Scientist: The target is a PBP-family phospholipid-binding protein from Chitinophagaceae: MSNLSRQFEPSKAIDYKVLNVNSPSFEAGHMIPIEYTCDGRNTNPPLEIEHIPHEARSLAIIMDDPDARYNPFVHWVIWNIPITKHIHEGFNHGINGINDFGRTRYEGPCPPTGIHKYYIKVYALNGILDLPPGSSKKQLEKAMSDQIIAFGELTGQYQRKNSK

The starting design is a 72-residue minibinder: MSLRDYYEALVEIAEEDGDDAADRVERLFEEYDADSDEDAAKAFYNLAQNAFAAFAQGDDDLLAEIEERFGL

Co-folded model of the target and the binder:
Amino acid sequence: MSNLSRQFEPSKAIDYKVLNVNSPSFEAGHMIPIEYTCDGRNTNPPLEIEHIPHEARSLAIIMDDPDARYNPFVHWVIWNIPITKHIHEGFNHGINGINDFGRTRYEGPCPPTGIHKYYIKVYALNGILDLPPGSSKKQLEKAMSDQIIAFGELTGQYQRKNSK
Amino acid sequence: MSLRDYYEALVEIAEEDGDDAADRVERLFEEYDADSDEDAAKAFYNLAQNAFAAFAQGDDDLLAEIEERFGL
Repeated sequence: MSNLSRQFEPSKAIDYKVLNVNSPSFEAGHMIPIEYTCDGRNTNPPLEIEHIPHEARSLAIIMDDPDARYNPFVHWVIWNIPITKHIHEGFNHGINGINDFGRTRYEGPCPPTGIHKYYIKVYALNGILDLPPGSSKKQLEKAMSDQIIAFGELTGQYQRKNSK
Repeated sequence: MSLRDYYEALVEIAEEDGDDAADRVERLFEEYDADSDEDAAKAFYNLAQNAFAAFAQGDDDLLAEIEERFGL
């Protein structure tokens, strides 16, 4: 009977398809405009998502900051988004999870010190999740782990201005 | 220094918003880290980011939620 219970499945090495995630408001790797941060209107940036597989049934988004002390710091958790190429500012067509502000919504970059990198991760799923509103990033990751068929990310940076 | 003392120092830095604010905040993190375990240090960092966001947005509800959540 054997100690061959270790998982040696070739399908674990299969490529997820790549989503192309961009924003009309900033270039990848560049500064996130102030209106999408704690120093402005504090709303999500607009996103453009390309290469969504035909079989996708929903989208999920996680935005976090791995540069935070004892990281990552979670800014946005949302799932069961109907398939769309466009995520508009103030987007609310999904189920919101809890972020590290204790809120169930987008909360923008607000690094206490330094320049931080922010990762807006977009997942295309082949189903709809049965996950309660207010669930965490970790709960979403667990719930979607076997349903991800495409992934892409957009990065940006932010540093709060010196004000004097 | 207690957590309340550190929180009050953060608030003072945020209100003054001086040219040295980031350096002062970094020193507070270093001081707290030296006297705390990692879980406590993580909690204080989360408190700081929440507090700065609340002040930047004028979000009195977030401040009240923070104070309740952290026992302040």

How does it sit?

Colleague: Its third helix lies across the target's Y70, F73, F101, C110, P112 and C38. The second helix reaches the target's R69 and T113, while the binder's D59 and E65 pair with target R103, and D59 also with R105. All structures and binding outcomes here are computed, not measured.

Scientist: Suppose D19K+A41P+A48F+R69E goes into the binder. What happens to binding?

Colleague: It is predicted to weaken sharply, with no reliable pose. Binder A41 rested on target Y70, and proline may disrupt its helix, but any of these changes could contribute.

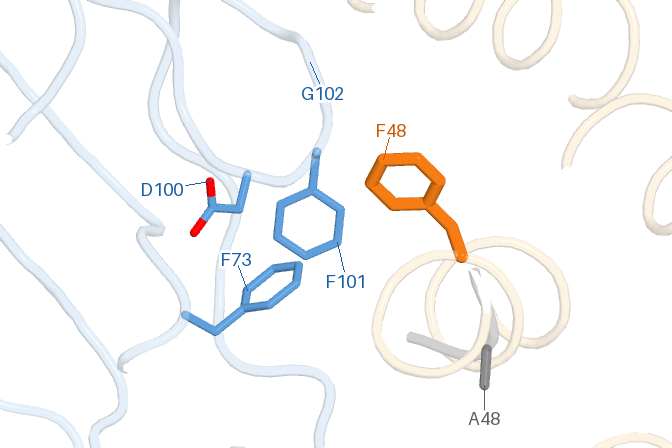
A48F near target F73 and F101, with the old side chain gray, the new one orange and target residues blue. Only one of the repeated predictions is pictured each time, with dashes for its possible hydrogen bonds; the text goes by what most predictions agree on, which may be fewer bonds.

Scientist: Does G18L+R69L strengthen the binder's hold?

Colleague: No, predicted binding gets much weaker. Neither leucine finds a lasting contact, and binder D59 loses its salt bridges to target R103 and R105. The binder's G18 and R69 contributed little directly, so the effect may be indirect.

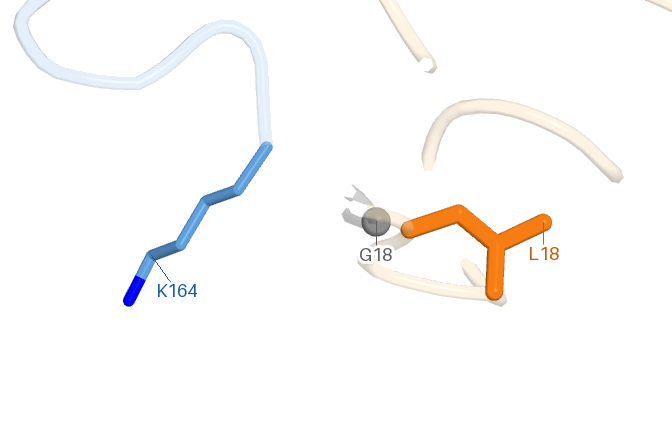
G18L with target K164.

Scientist: Does D59N+R69E improve binding?

Colleague: No, the prediction is far worse. Neutral asparagine gives up the binder's salt bridges to target R103 and R105, a plausible cost, though binder R69 changes too.

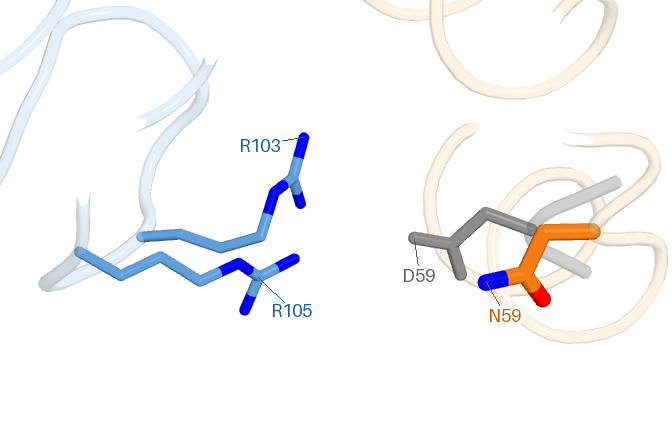
D59N with target R103 and R105.

Scientist: Does D17L+K42F+D61W+R69L leave affinity intact?

Colleague: No, predicted affinity drops steeply. Binder D17 bonded through its backbone to target S163, and K42 lay against target Y70. The candidate has no dependable placement, so the new contacts are unknown.

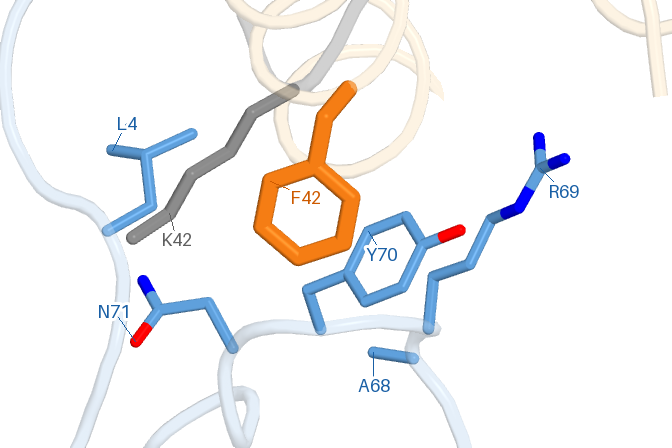
K42F with target R69, Y70 and N71.

Scientist: Is N46F+Q49W+A56S+R69T better, worse or the same?

Colleague: Far worse in the model, with an uncertain pose. Binder N46 and Q49 both met target F73, and larger rings might crowd that spot, though this is untested alone.

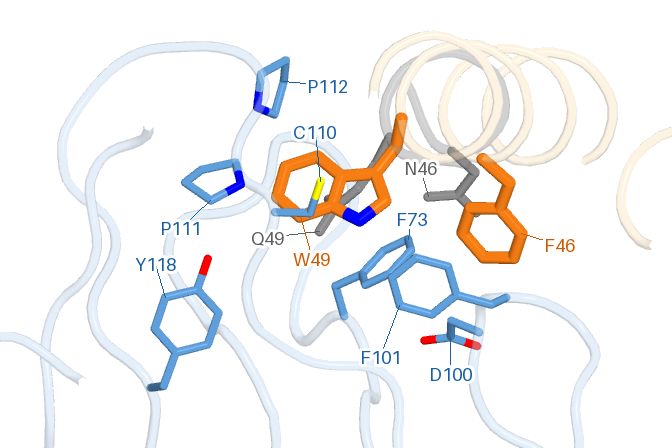
Q49W and N46F with target F73, F101, C110 and P112.

Scientist: Is G18S+A53M predicted to be an improvement?

Colleague: Yes, and it becomes the working design. Binder A53 touched target F101 and C110, and methionine extends that to C38, N42 and E107. Binder S18 only grazes target N162. Better filling by the long, flexible side chain seems the likelier cause, although the changes come together.

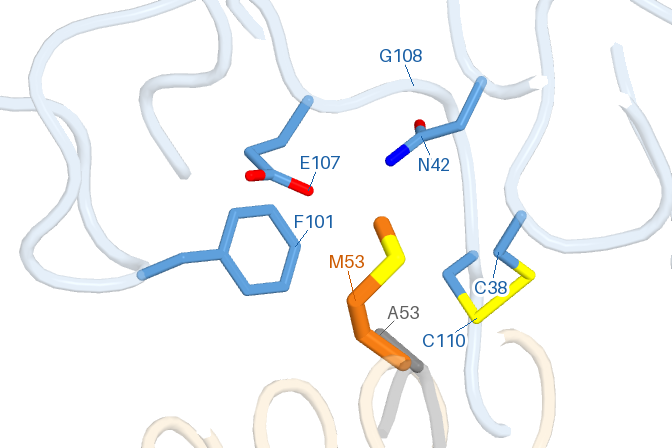
A53M with target C38, N42, F101, E107 and C110.

Scientist: Suppose we add D33E+Q57R. What follows?

Colleague: Probably little change, so the working design stands. Binder E33 still pairs with target R69 and bonds to Y70, and R57 preserves the hydrogen bonds to the target backbone at C38 and G40. Both add packing, but binder Q49 and M53 lose some.

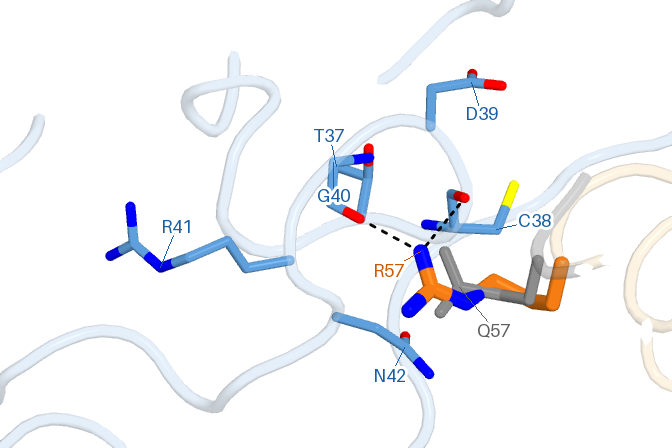
Q57R with target C38, G40 and N42.

Scientist: Does D19L+A22Y+M53F+R69K strengthen the hold?

Colleague: No, modelled binding gets much weaker. Binder F53 touches the same residues as methionine, and Y22 gains target P112, T113 and R160. Binder D59 now sits near the like-charged target E107, but the contacts don't clearly explain so large a loss.

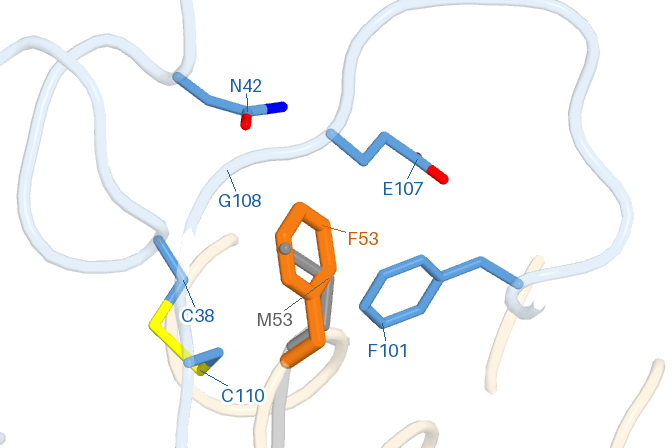
M53F with target C38, F101, E107 and C110.

Scientist: Does V25A+D33L+Q57N+R69I improve binding?

Colleague: No, it is predicted to be far worse, with no trustworthy pose. Leucine cannot replace binder D33's salt bridge to target R69, and the shorter side chains at binder 25 and 57 may fall short of target T113 and the C38 loop.

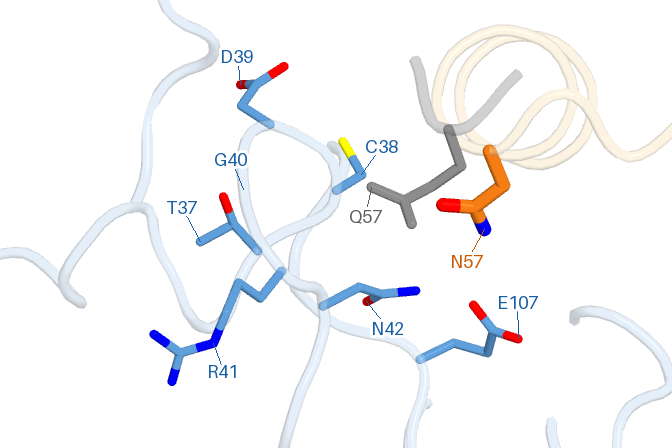
Q57N with target C38, G40 and N42.

Scientist: Does M53S+D59N preserve affinity?

Colleague: No, computed affinity drops. Binder S53 retains only target F101 and C110, N59 loses the arginine pairings, and binder Q57 lets go of the target backbone. Lost packing and lost charge could both matter.

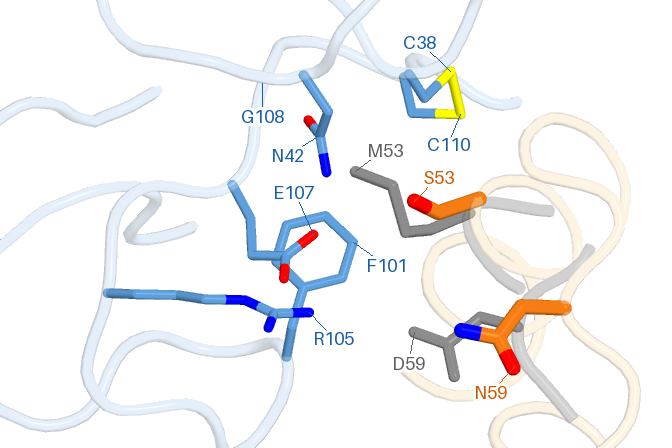
M53S and D59N with target C38, F101, R105 and C110.

Scientist: How does D23E+R69I compare with the working design?

Colleague: Worse, by prediction. Binder 23 has no stable contact either way, and isoleucine loses only binder R69's faint touch on target F101 and G102. The contacts offer little explanation.

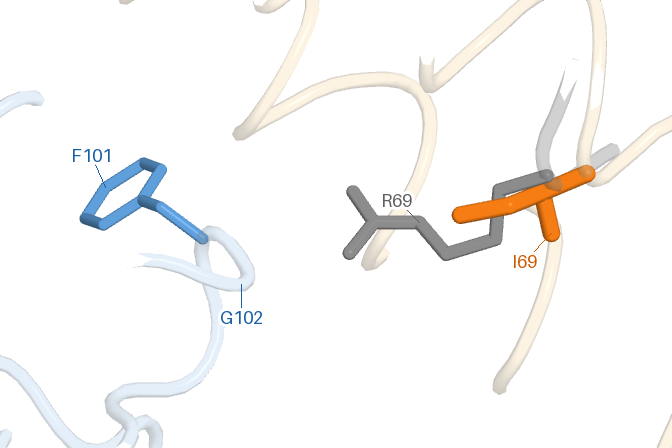
R69I with target F101 and G102.

Scientist: Is D23W+A41I+F52Q+M53Q predicted to be an advance?

Colleague: No, a large step backward. Binder Q52 and Q53 gain hydrogen bonds to target R160 and E107, but position 53 loses target C38 and N42. Polar groups may be poor substitutes for nonpolar packing here, though the other changes cloud that reading.

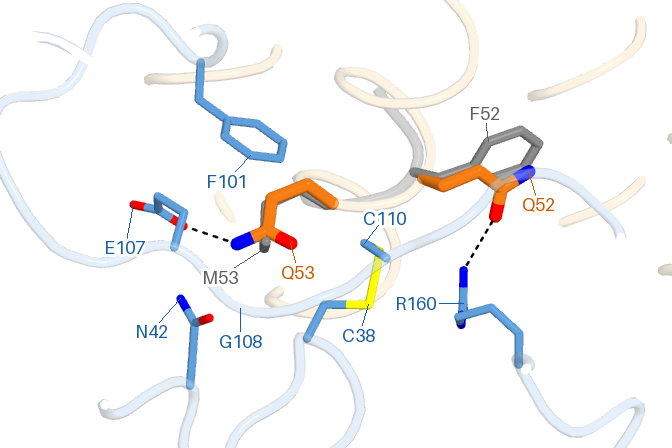
M53Q and F52Q with target C38, F101, E107 and R160.

Scientist: What would D39E+Q57R do?

Colleague: Very little, according to the prediction. Binder 39 stays clear of the target. Binder R57 again keeps the bonds to target C38 and G40, suggesting that a long hydrogen-bond donor suffices there.

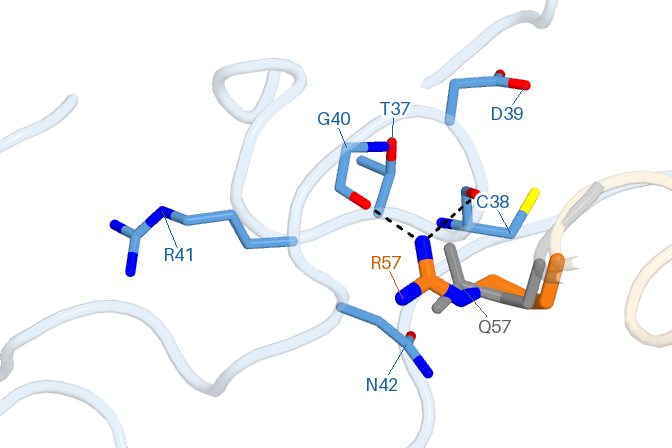
Q57R with target C38, G40 and N42.

Scientist: Does D17G+N50Q tighten binding?

Colleague: No, predicted binding stays roughly level, and the working design stays too. Binder G17 drops a hydrogen bond to target N162, while Q50, a longer amide, still bonds to the target's D100 backbone and rests on F101.

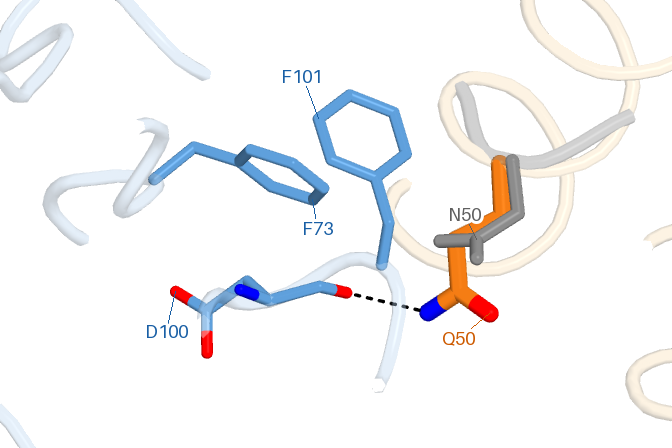
N50Q with target D100 and F101.

Scientist: Does D33E+D39E improve binding?

Colleague: Yes, in the model, and both are carried forward. Binder E33 keeps the hydrogen bond to target Y70 and adds packing there, but loses the salt bridge to target R69. Binder E39 makes no lasting contact. Each change was in a neutral candidate with Q57R, so the reason for the gain is unclear.

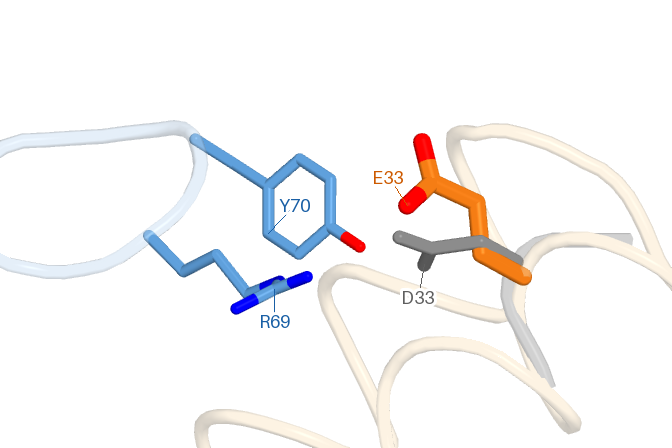
D33E with target R69 and Y70.

Scientist: Does S18N+D20Q+D59E+L62D leave affinity intact?

Colleague: No, expected affinity falls. Binder E59 keeps its charge yet loses its salt bridges to target R103 and R105, while binder D62 swaps leucine's packing on R103 for a salt bridge. Placement may matter as well as charge.

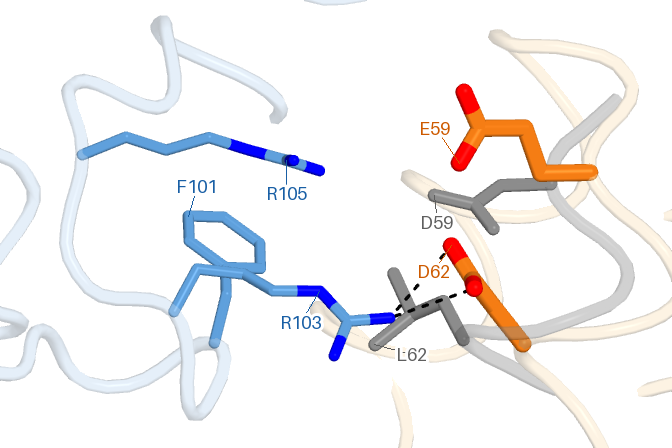
D59E and L62D with target R103 and R105.

Scientist: Is D19E+A22P+F29Y+Q49E better, worse or the same?

Colleague: Better in the prediction, making it the working design. Binder E49 keeps glutamine's packing and adds hydrogen bonds to target Y70 and the C110 backbone, despite the nearby negative target D65. Binder P22 settles against target T113 and K161, with a backbone bond to T113, and Y29 shifts from target P112 to T113. Binder E19 loses a backbone bond to target N162, and E33 trades target Y70 for R69. No single change can take the credit.

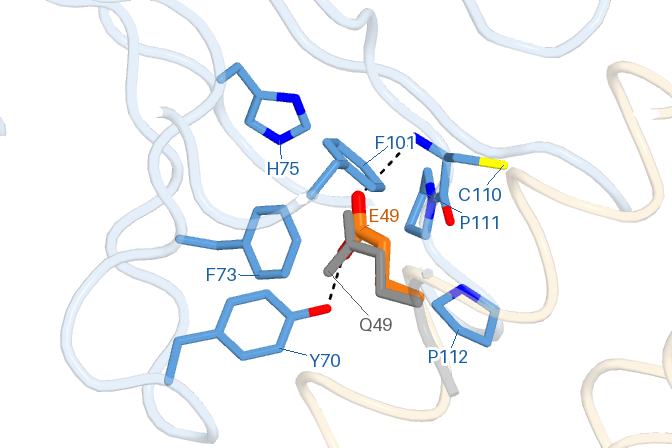
Q49E with target Y70, F73, F101, C110 and P112.

Scientist: Is E49L+F52W predicted to improve on that?

Colleague: No, it is a major setback. Binder L49 removes the charge clash but loses the hydrogen bonds and the packing on target F101 and C110. Binder W52 adds C110 to its P112 contact. Lost polar bonds or tryptophan's bulk could be responsible.

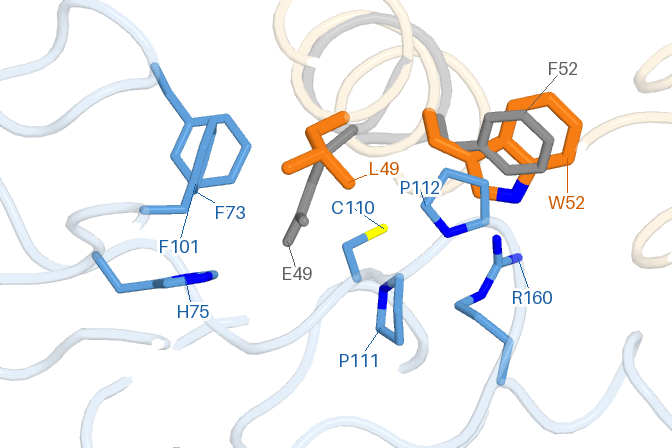
E49L and F52W with target F73, C110 and P112.

Scientist: Suppose we introduce S18E+D23Y+A48L+Q57Y. What happens?

Colleague: Binding would probably weaken greatly. Binder Y57 loses the bonds to the target's C38 and G40 backbone, and Y23 loses the one to K164. Binder L48 gains packing on target P112, but the second helix sheds contacts with P112 and T113, perhaps because it is displaced.

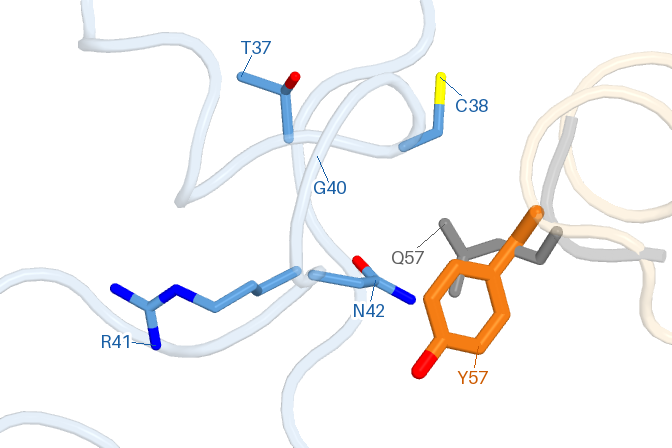
Q57Y with target C38, G40 and N42.

Scientist: Which design is best overall?

Colleague: The one carrying G18S+D19E+A22P+F29Y+D33E+D39E+Q49E+A53M, predicted to bind far better than the start, with a confidently modelled interface: MSLRDYYEALVEIAEEDSEDAPDRVERLYEEYEADSDEEAAKAFYNLAENAFMAFAQGDDDLLAEIEERFGL

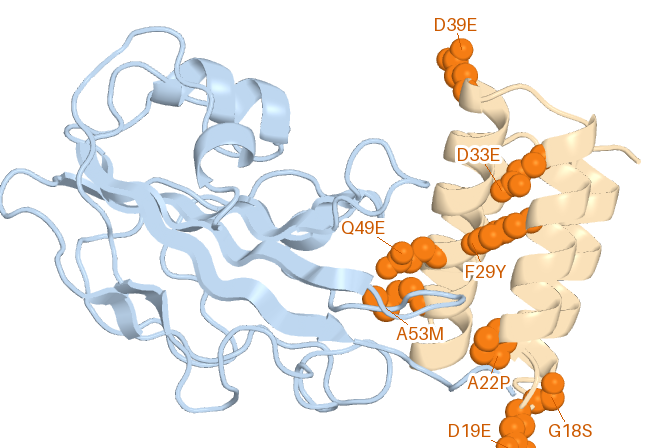
The final complex, with the target pale blue, the binder pale orange and side chains that differ from the start as orange spheres.

Scientist: So what does this target want from a binder?

Colleague: The predictions favor a third helix combining nonpolar packing with well-placed hydrogen bonds. That means flexible methionine at binder 53 between target C38, F101 and C110, phenylalanine at 52 on target P112, and glutamate at 49 bonding to target Y70 and C110. An amide at binder 50 and glutamine or arginine at 57 suit the target's exposed backbone.

Around that center, they favor binder P22, V25 and Y29 against target T113, acids at binder 26 and 33 facing target R69, and binder D59 and E65 facing target R103.

They disfavor candidates that add bulky rings along the third helix, make binder 53 polar, or replace binder D59. Every candidate replacing the binder's own R69 also fares worse despite its slight contact, perhaps reflecting a role in the fold. Since changes always come in groups, each of these preferences is an inference.